# Side-chain recognition between a minibinder and a MarR protein

A protein surface that mixes hydrocarbon with charge poses a double problem: a partner must cover the nonpolar groups without stranding the polar ones away from water. This site, on a MarR family protein from Commensalibacter communis, set proline, alanine, leucine and isoleucine among serines, lysines and arginines.

Target sequence: MNISKEPNEVSELRNNIVALARALKQSARSGDESWSNLMVLGLIERSNGKITPSEIGAALEIRSSNLASLLKNLLQRKLIIRVTDENDKRKILLGITDSGLNLVRTKRQERDLWLQEAMQSLSQEEQTQLFEAGKLIKRIIDSKLEQD

Starting minibinder, 76 residues: SRGELFDKALYKAYEFAEENGIPEVDVFDIAYYLFLKLLRENGLPDEEEERAYLEFVEEDEEVRKLYEILEEHFGN

Structure prediction before any mutation:
Amino acid sequence: MNISKEPNEVSELRNNIVALARALKQSARSGDESWSNLMVLGLIERSNGKITPSEIGAALEIRSSNLASLLKNLLQRKLIIRVTDENDKRKILLGITDSGLNLVRTKRQERDLWLQEAMQSLSQEEQTQLFEAGKLIKRIIDSKLEQD
Amino acid sequence: SRGELFDKALYKAYEFAEENGIPEVDVFDIAYYLFLKLLRENGLPDEEEERAYLEFVEEDEEVRKLYEILEEHFGN
């Protein structure tokens, strides 16, 4: 009796994606910047000056106590800035500064370099397959975000 | 919600800081204190948040001085 491999193959894919994401997270080797800081900065950048602290906490599942300390640190280092909402002055919105953007870009380059080096163990054909798989991952994510 | 209480606290902290010439870097400390106060008044804090509030009130002299000013301004 043949044993189906479909559940096993999906589980392996999930495990490998998680393991790769963990390796990328750990490859931020400067060691002087927490992953939480980078996630918050990246979200603020993508939000283009249109996000509140509560929205950041909800999106990243960060408790308000940790978020307050984190945002103070980013503000003190001039990586983020307050932005006024034209339609609701009671809102405090957050934007990224040039310094914050440079930090995010530098850390992204470090992770990209790590991945590029890791991929050198693959053949050119395997690397092409991996880039195409990345496009499929993006389609899955975009489909789930659209439904939500 | 808890997130809405924090956003409210942050807005009030900025308003207070503008009226009193407080540097923007200190606004988040004020906001966190006000957030903990709002949580406590609404019966919402967990053990960590309650300890943080007590630390604001009881253990840090610089925070205690700030606390006295804030209680004068925001106290009922």

All structures and effects on binding were computed, so they are plausible estimates and not measurements. Each candidate carried one or more swaps in the binder and was compared with the reference, the best design up to that point.

## 1. Position 24

Glu24 to Gln, in the binder's second helix, weakened predicted binding. The glutamate had rested against target Leu75. The amide kept its shape and removed its charge, but the candidate could not be placed reliably on the target, leaving no contacts to explain the loss. The start remained the reference.

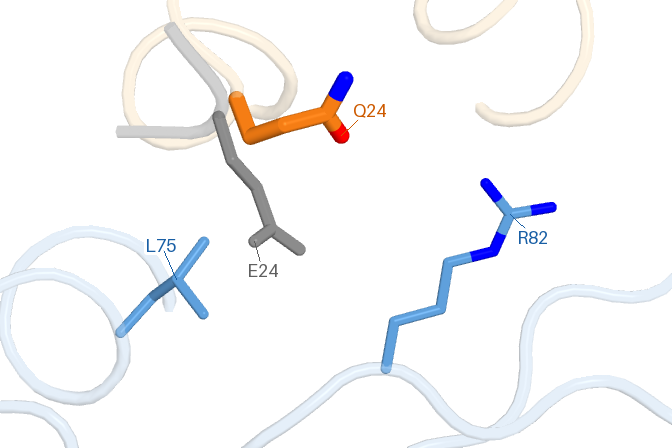
Glu24 to Gln near target Leu75 and Arg82, with the old side chain gray, the new one orange and target residues blue. These views use one predicted model apiece and draw its polar contacts as dashes; some don't hold up in repeat predictions, and the text doesn't count them.

## 2. Positions 6 and 49

With Phe6 to Arg and Glu49 to Asp, the modelled hold was looser than the reference's. Binder Phe6, in the first helix, had covered target Pro53, Ser64 and Ala68, while Glu49, in the third, paired with target Arg63. No dependable pose emerged. Forcing charge onto a largely nonpolar patch may have been costly, but the swaps were not separated, and both were dropped.

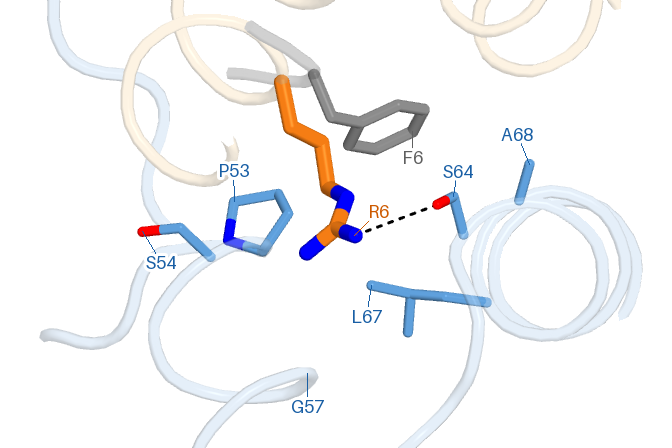
Phe6 to Arg among target residues including Pro53, Ser64 and Ala68.

## 3. Position 46

The Asp46 to Met candidate was predicted to bind about as well as the reference and was not kept. This loop residue lost its salt bridge to target Arg63, and methionine found no lasting partner. Elsewhere, binder Arg2 moved away from that arginine's like charge and binder Tyr32 reached target Ser64, perhaps compensating.

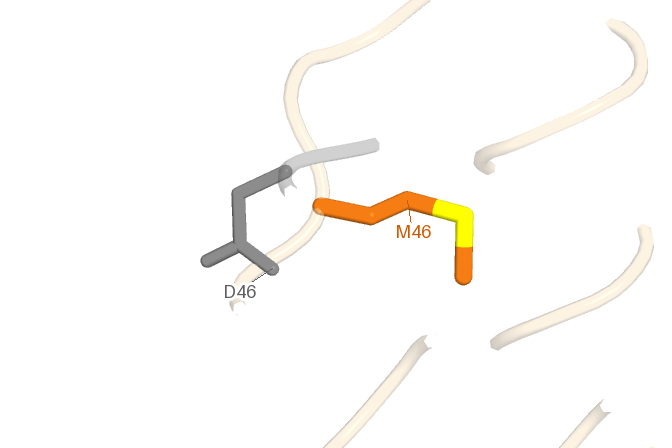
Asp46 to Met, with the old binder laid onto the new pose and no target residue near enough to draw.

## 4. Position 10

The computed effect of Leu10 to Val was a large improvement, and this candidate became the reference. Both side chains packed from the first helix against target Pro53 and Ile92. With valine, however, binder Phe6 also reached target Leu67, and binder Tyr32 reached target Ser64. The shorter side chain plausibly let the surrounding surfaces settle together while preserving hydrophobic contact.

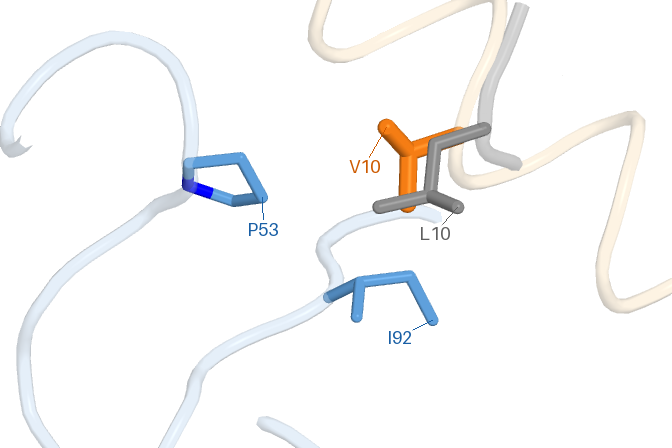
Leu10 to Val beside target Pro53 and Ile92.

## 5. Position 14

Tyr14 to Glu, in the first helix, weakened predicted binding and was discarded. The ring had lain against target Arg82 and Ile92; glutamate still touched the isoleucine and formed a salt bridge with the arginine. Binder Glu24 left target Leu75 for that same arginine, which binder Glu18 released, and binder Asp26 paired with target Lys72. The new ion pairs apparently could not repay the lost aromatic packing.

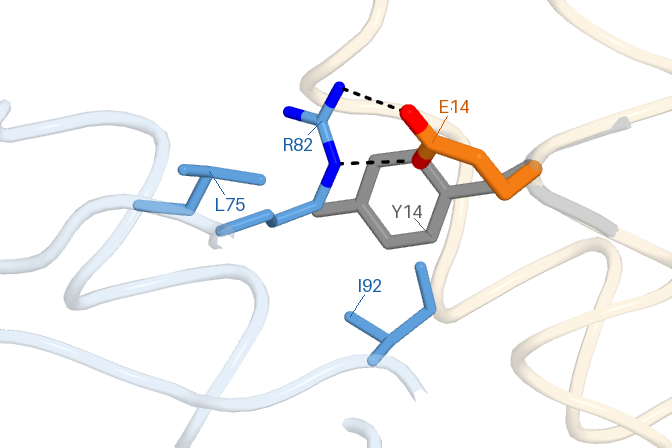
Tyr14 to Glu with target Leu75, Arg82 and Ile92.

## 6. Position 48

Judged against the reference, Glu48 to Trp gave a firmer modelled hold, and it was carried forward. A salt bridge from the third helix to target Arg63 gave way to packing against the same residue. An indole offers a broad face to arginine, which may have been worth more here than an ion pair competing with water.

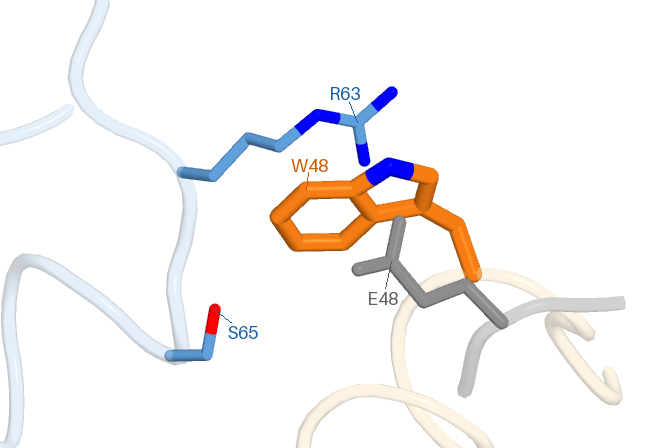
Glu48 to Trp near target Arg63 and Ser65.

## 7. Position 3

The Gly3 to Asn candidate was expected to bind much like the reference, which stayed in place. Glycine, early in the first helix, had only grazed target Ser54. Asparagine packed against that serine, as did binder Phe6, but the added contact brought no evident benefit.

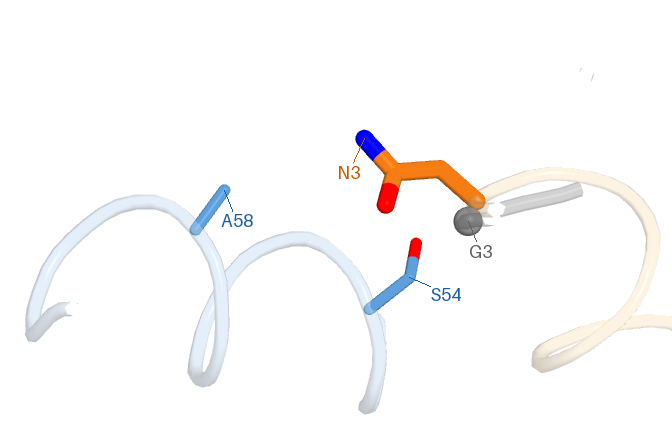
Gly3 to Asn near target Ser54 and Ala58.

## 8. Position 48

The predicted effect of Trp48 to Ser was neutral, and tryptophan stayed. Serine gave up the packing on target Arg63 and made no stable contact of its own. This cast doubt on indole packing as the source of the earlier gain; removing glutamate may have mattered as much.

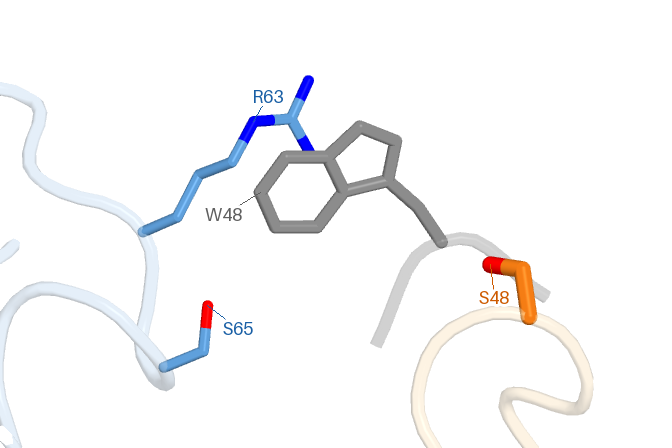
Trp48 to Ser near target Arg63 and Ser65.

## 9. Positions 18 and 52

Glu18 to Asp and Ala52 to Glu, in the first and third helices, left predicted binding about as it was. The shorter acid kept its salt bridge to target Arg82. Binder residue 52, formerly just brushing target Ser65, joined binder Glu49 in pairing with target Arg63, which lost contact with binder Trp48. The arginine seemed merely to have changed partners, and neither swap was kept.

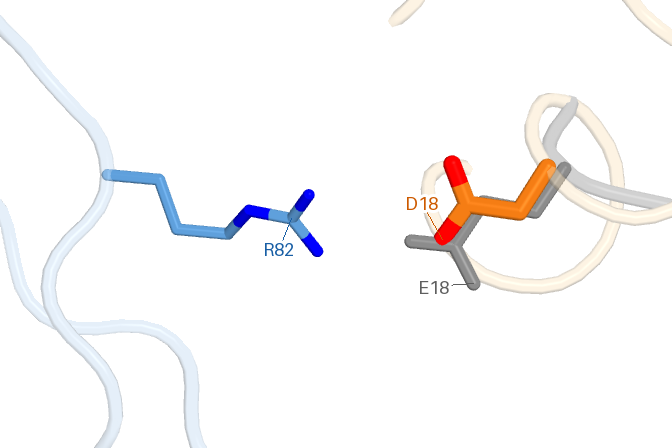
Glu18 to Asp beside target Arg82.

## 10. Positions 32 and 56

Together, Tyr32 to Met and Phe56 to Lys made the modelled hold firmer, giving a new reference. On the second helix, flexible methionine kept the ring's contacts with target Ser64 and Ser65 and added Ala68. On the third, lysine hydrogen-bonded to target Ser69, which phenylalanine had scarcely reached, although it sat near the like charge of target Lys72. Binder Glu49 also engaged the target's Ser64 backbone and Ser65. Neither swap could be credited alone.

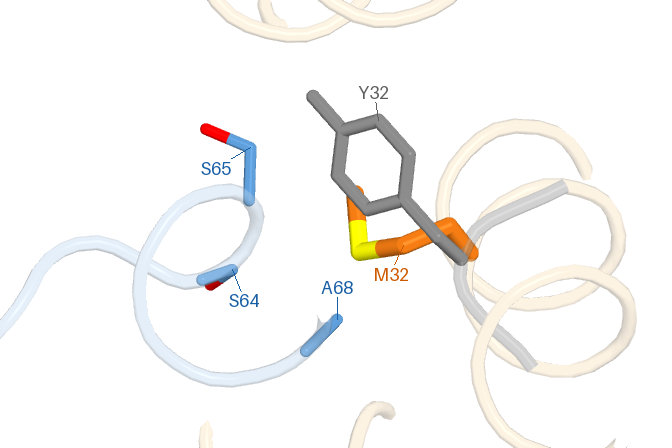
Tyr32 to Met with target Ser64, Ser65 and Ala68.

## 11. Positions 37 and 63

The candidate with Lys37 to Val and Val63 to Ile was predicted to bind about the same and was set aside. Binder position 37, in the second helix, made no persistent contact in either form. In the fourth helix, valine's faint touch on target Lys72 disappeared. Binder Trp48 also left target Arg63 without apparent cost.

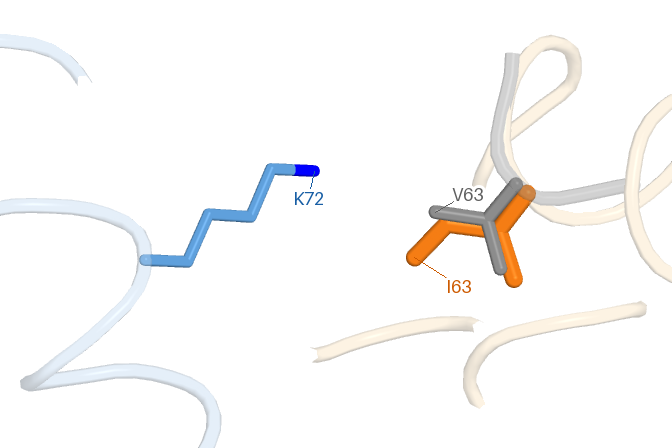
Binder Val63 to Ile near target Lys72.

## 12. Position 2

The computed effect of Arg2 to Asn was neutral, and the reference stood. At the start of the first helix, arginine had only skimmed target Ser64, and asparagine made no steady contact. Binder Phe6 lost target Leu67, suggesting that this contact was not essential by itself.

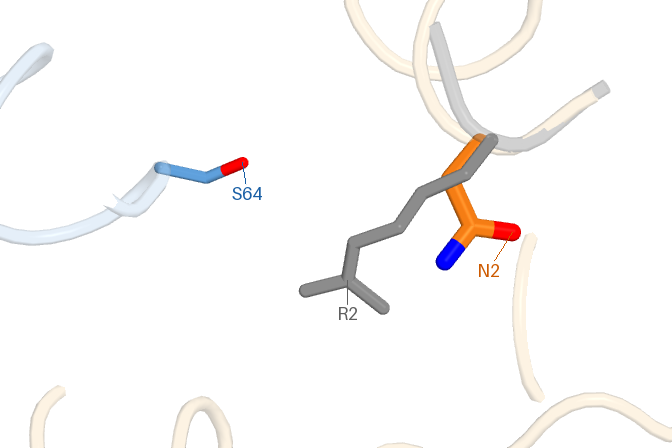
Arg2 to Asn near target Ser64.

## 13. Position 24

Glu24 to Leu, in the second helix, left predicted binding essentially unchanged and was not adopted. Although more hydrophobic, leucine touched target Leu75 less than glutamate had. Negative charge was thus apparently unnecessary here, and the setback with glutamine remained unexplained.

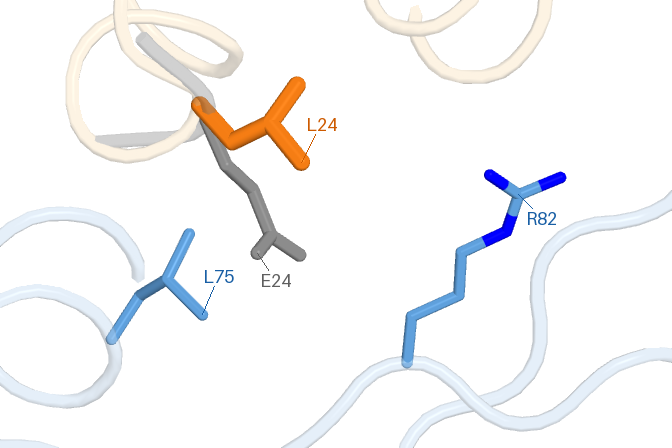
Glu24 to Leu near target Leu75 and Arg82.

## 14. Positions 48 and 49

With Trp48 to Glu and Glu49 to Asp, the modelled hold was neither firmer nor looser. Both third-helix acids packed against target Arg63 and formed salt bridges with it. Aspartate kept the hydrogen bonding to target Ser65 but lost that to the Ser64 backbone, and binder Phe6 left target Leu67. Gains and losses may have cancelled, and the reference was retained.

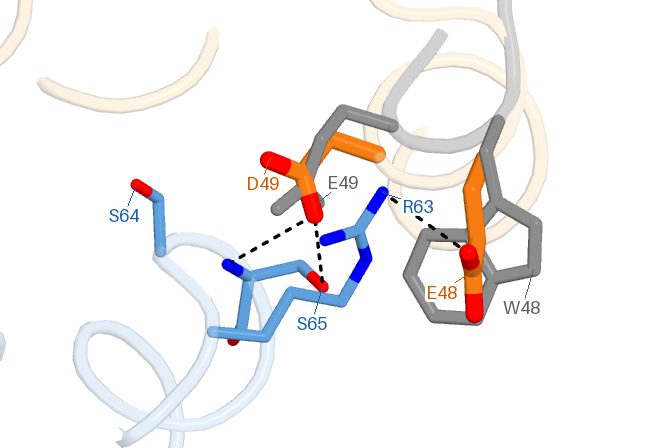
Trp48 to Glu and Glu49 to Asp with target Arg63, Ser64 and Ser65.

## 15. Position 32

The Met32 to Phe candidate was expected to bind about equally well, so methionine stayed. The ring covered the same target residues, Ser64, Ser65 and Ala68, although binder Glu49 lost its hydrogen bonds to the serines' backbone and its packing on target Ser65. Either nonpolar side chain seemed to suit this patch of small residues.

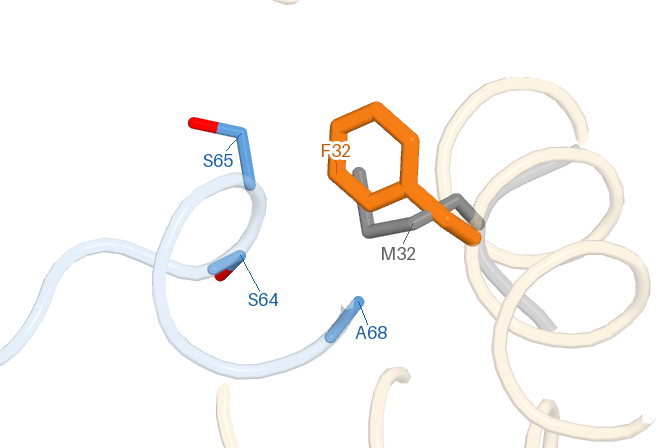
Met32 to Phe with target Ser64, Ser65 and Ala68.

## 16. Position 56

The effect of Lys56 to Tyr on predicted binding was neutral, and lysine was kept. Tyrosine exchanged the hydrogen bond to target Ser69 for one to target Lys72 and removed the close like charges. Binder Asp7 and Glu49 gained packing on target Thr52 and Arg63, respectively. The two hydrogen-bonding arrangements appeared comparable.

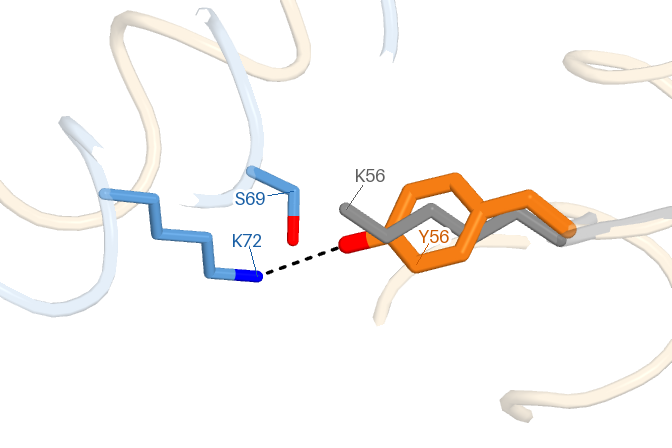
Lys56 to Tyr near target Ser69 and Lys72.

## 17. Position 28

Phe28 to Asp, in the second helix, greatly weakened predicted binding and was rejected. The ring had spanned target Ala68, Leu71, Lys72 and Leu75. Aspartate lost both leucines and paired with target Arg82, which also drew in binder Glu24 and Val27, while binder Phe6, Glu24 and Asp29 lost packing elsewhere. A small, strongly hydrated acid was probably a poor substitute for a hydrophobic anchor, even with new salt bridges.

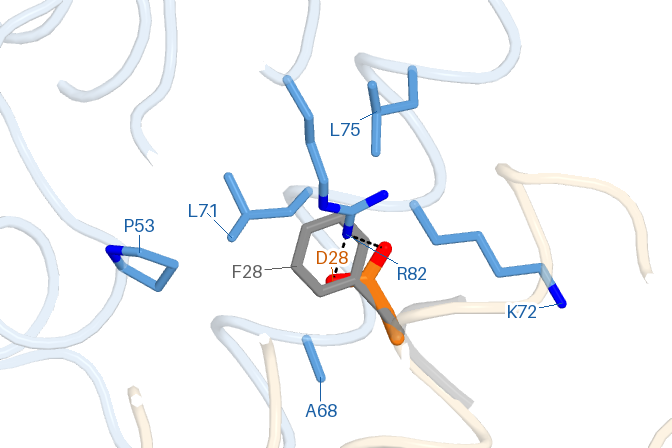
Phe28 to Asp among target residues including Ala68, Leu71, Lys72, Leu75 and Arg82.

## 18. Position 14

Judged against the reference, Tyr14 to Trp gave a similar modelled hold and was not kept. The larger ring preserved packing on target Arg82 and Ile92 and reached target Leu75, which binder Glu24 relinquished. Set beside the glutamate result, this suggested that an aromatic face mattered more than its exact size.

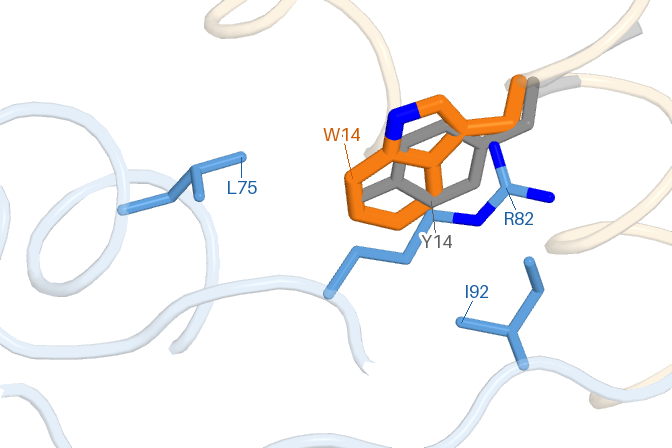
Tyr14 to Trp with target Leu75, Arg82 and Ile92.

## The resulting design and the preferences of the site

The best design was candidate 10, which carried Leu10 to Val, Glu48 to Trp, Tyr32 to Met and Phe56 to Lys. It was predicted to bind far better than the start, with a confidently modelled interface.

Final sequence: SRGELFDKAVYKAYEFAEENGIPEVDVFDIAMYLFLKLLRENGLPDEWEERAYLEKVEEDEEVRKLYEILEEHFGN

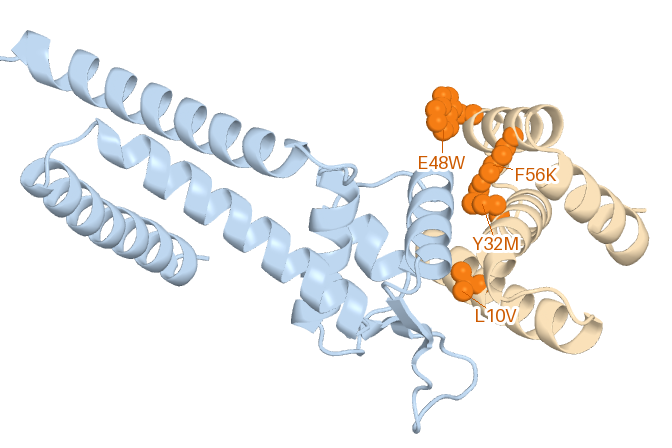
The final complex, with the target pale blue, the binder pale orange and side chains that differ from the start as orange spheres.

The predictions favored a nonpolar core carried by the binder's first two helices: Phe28 against target Leu71 and Leu75, compact Val10 against target Pro53 and Ile92, and an aromatic residue 14 against target Arg82 and Ile92. Binder Phe6 extended this surface, and either methionine or phenylalanine at position 32 covered target Ser64, Ser65 and Ala68.

Polar contacts surrounded the core. Binder Asp7 hydrogen-bonded to target Thr52 and Ser54, and binder Asp29 paired with target Lys72, though neither was varied. The predictions accepted either acid at binder positions 18 and 49, and a hydrogen-bonding lysine or tyrosine at 56. Position 48 was equally well served by tryptophan or serine, while glutamate matched tryptophan only in a later background that included Asp49.

Above all, the predictions favored keeping charge out of the binder's aromatic positions 14 and 28, and possibly 6. Despite the target's many basic residues, they rewarded well-fitted nonpolar side chains over additional salt bridges.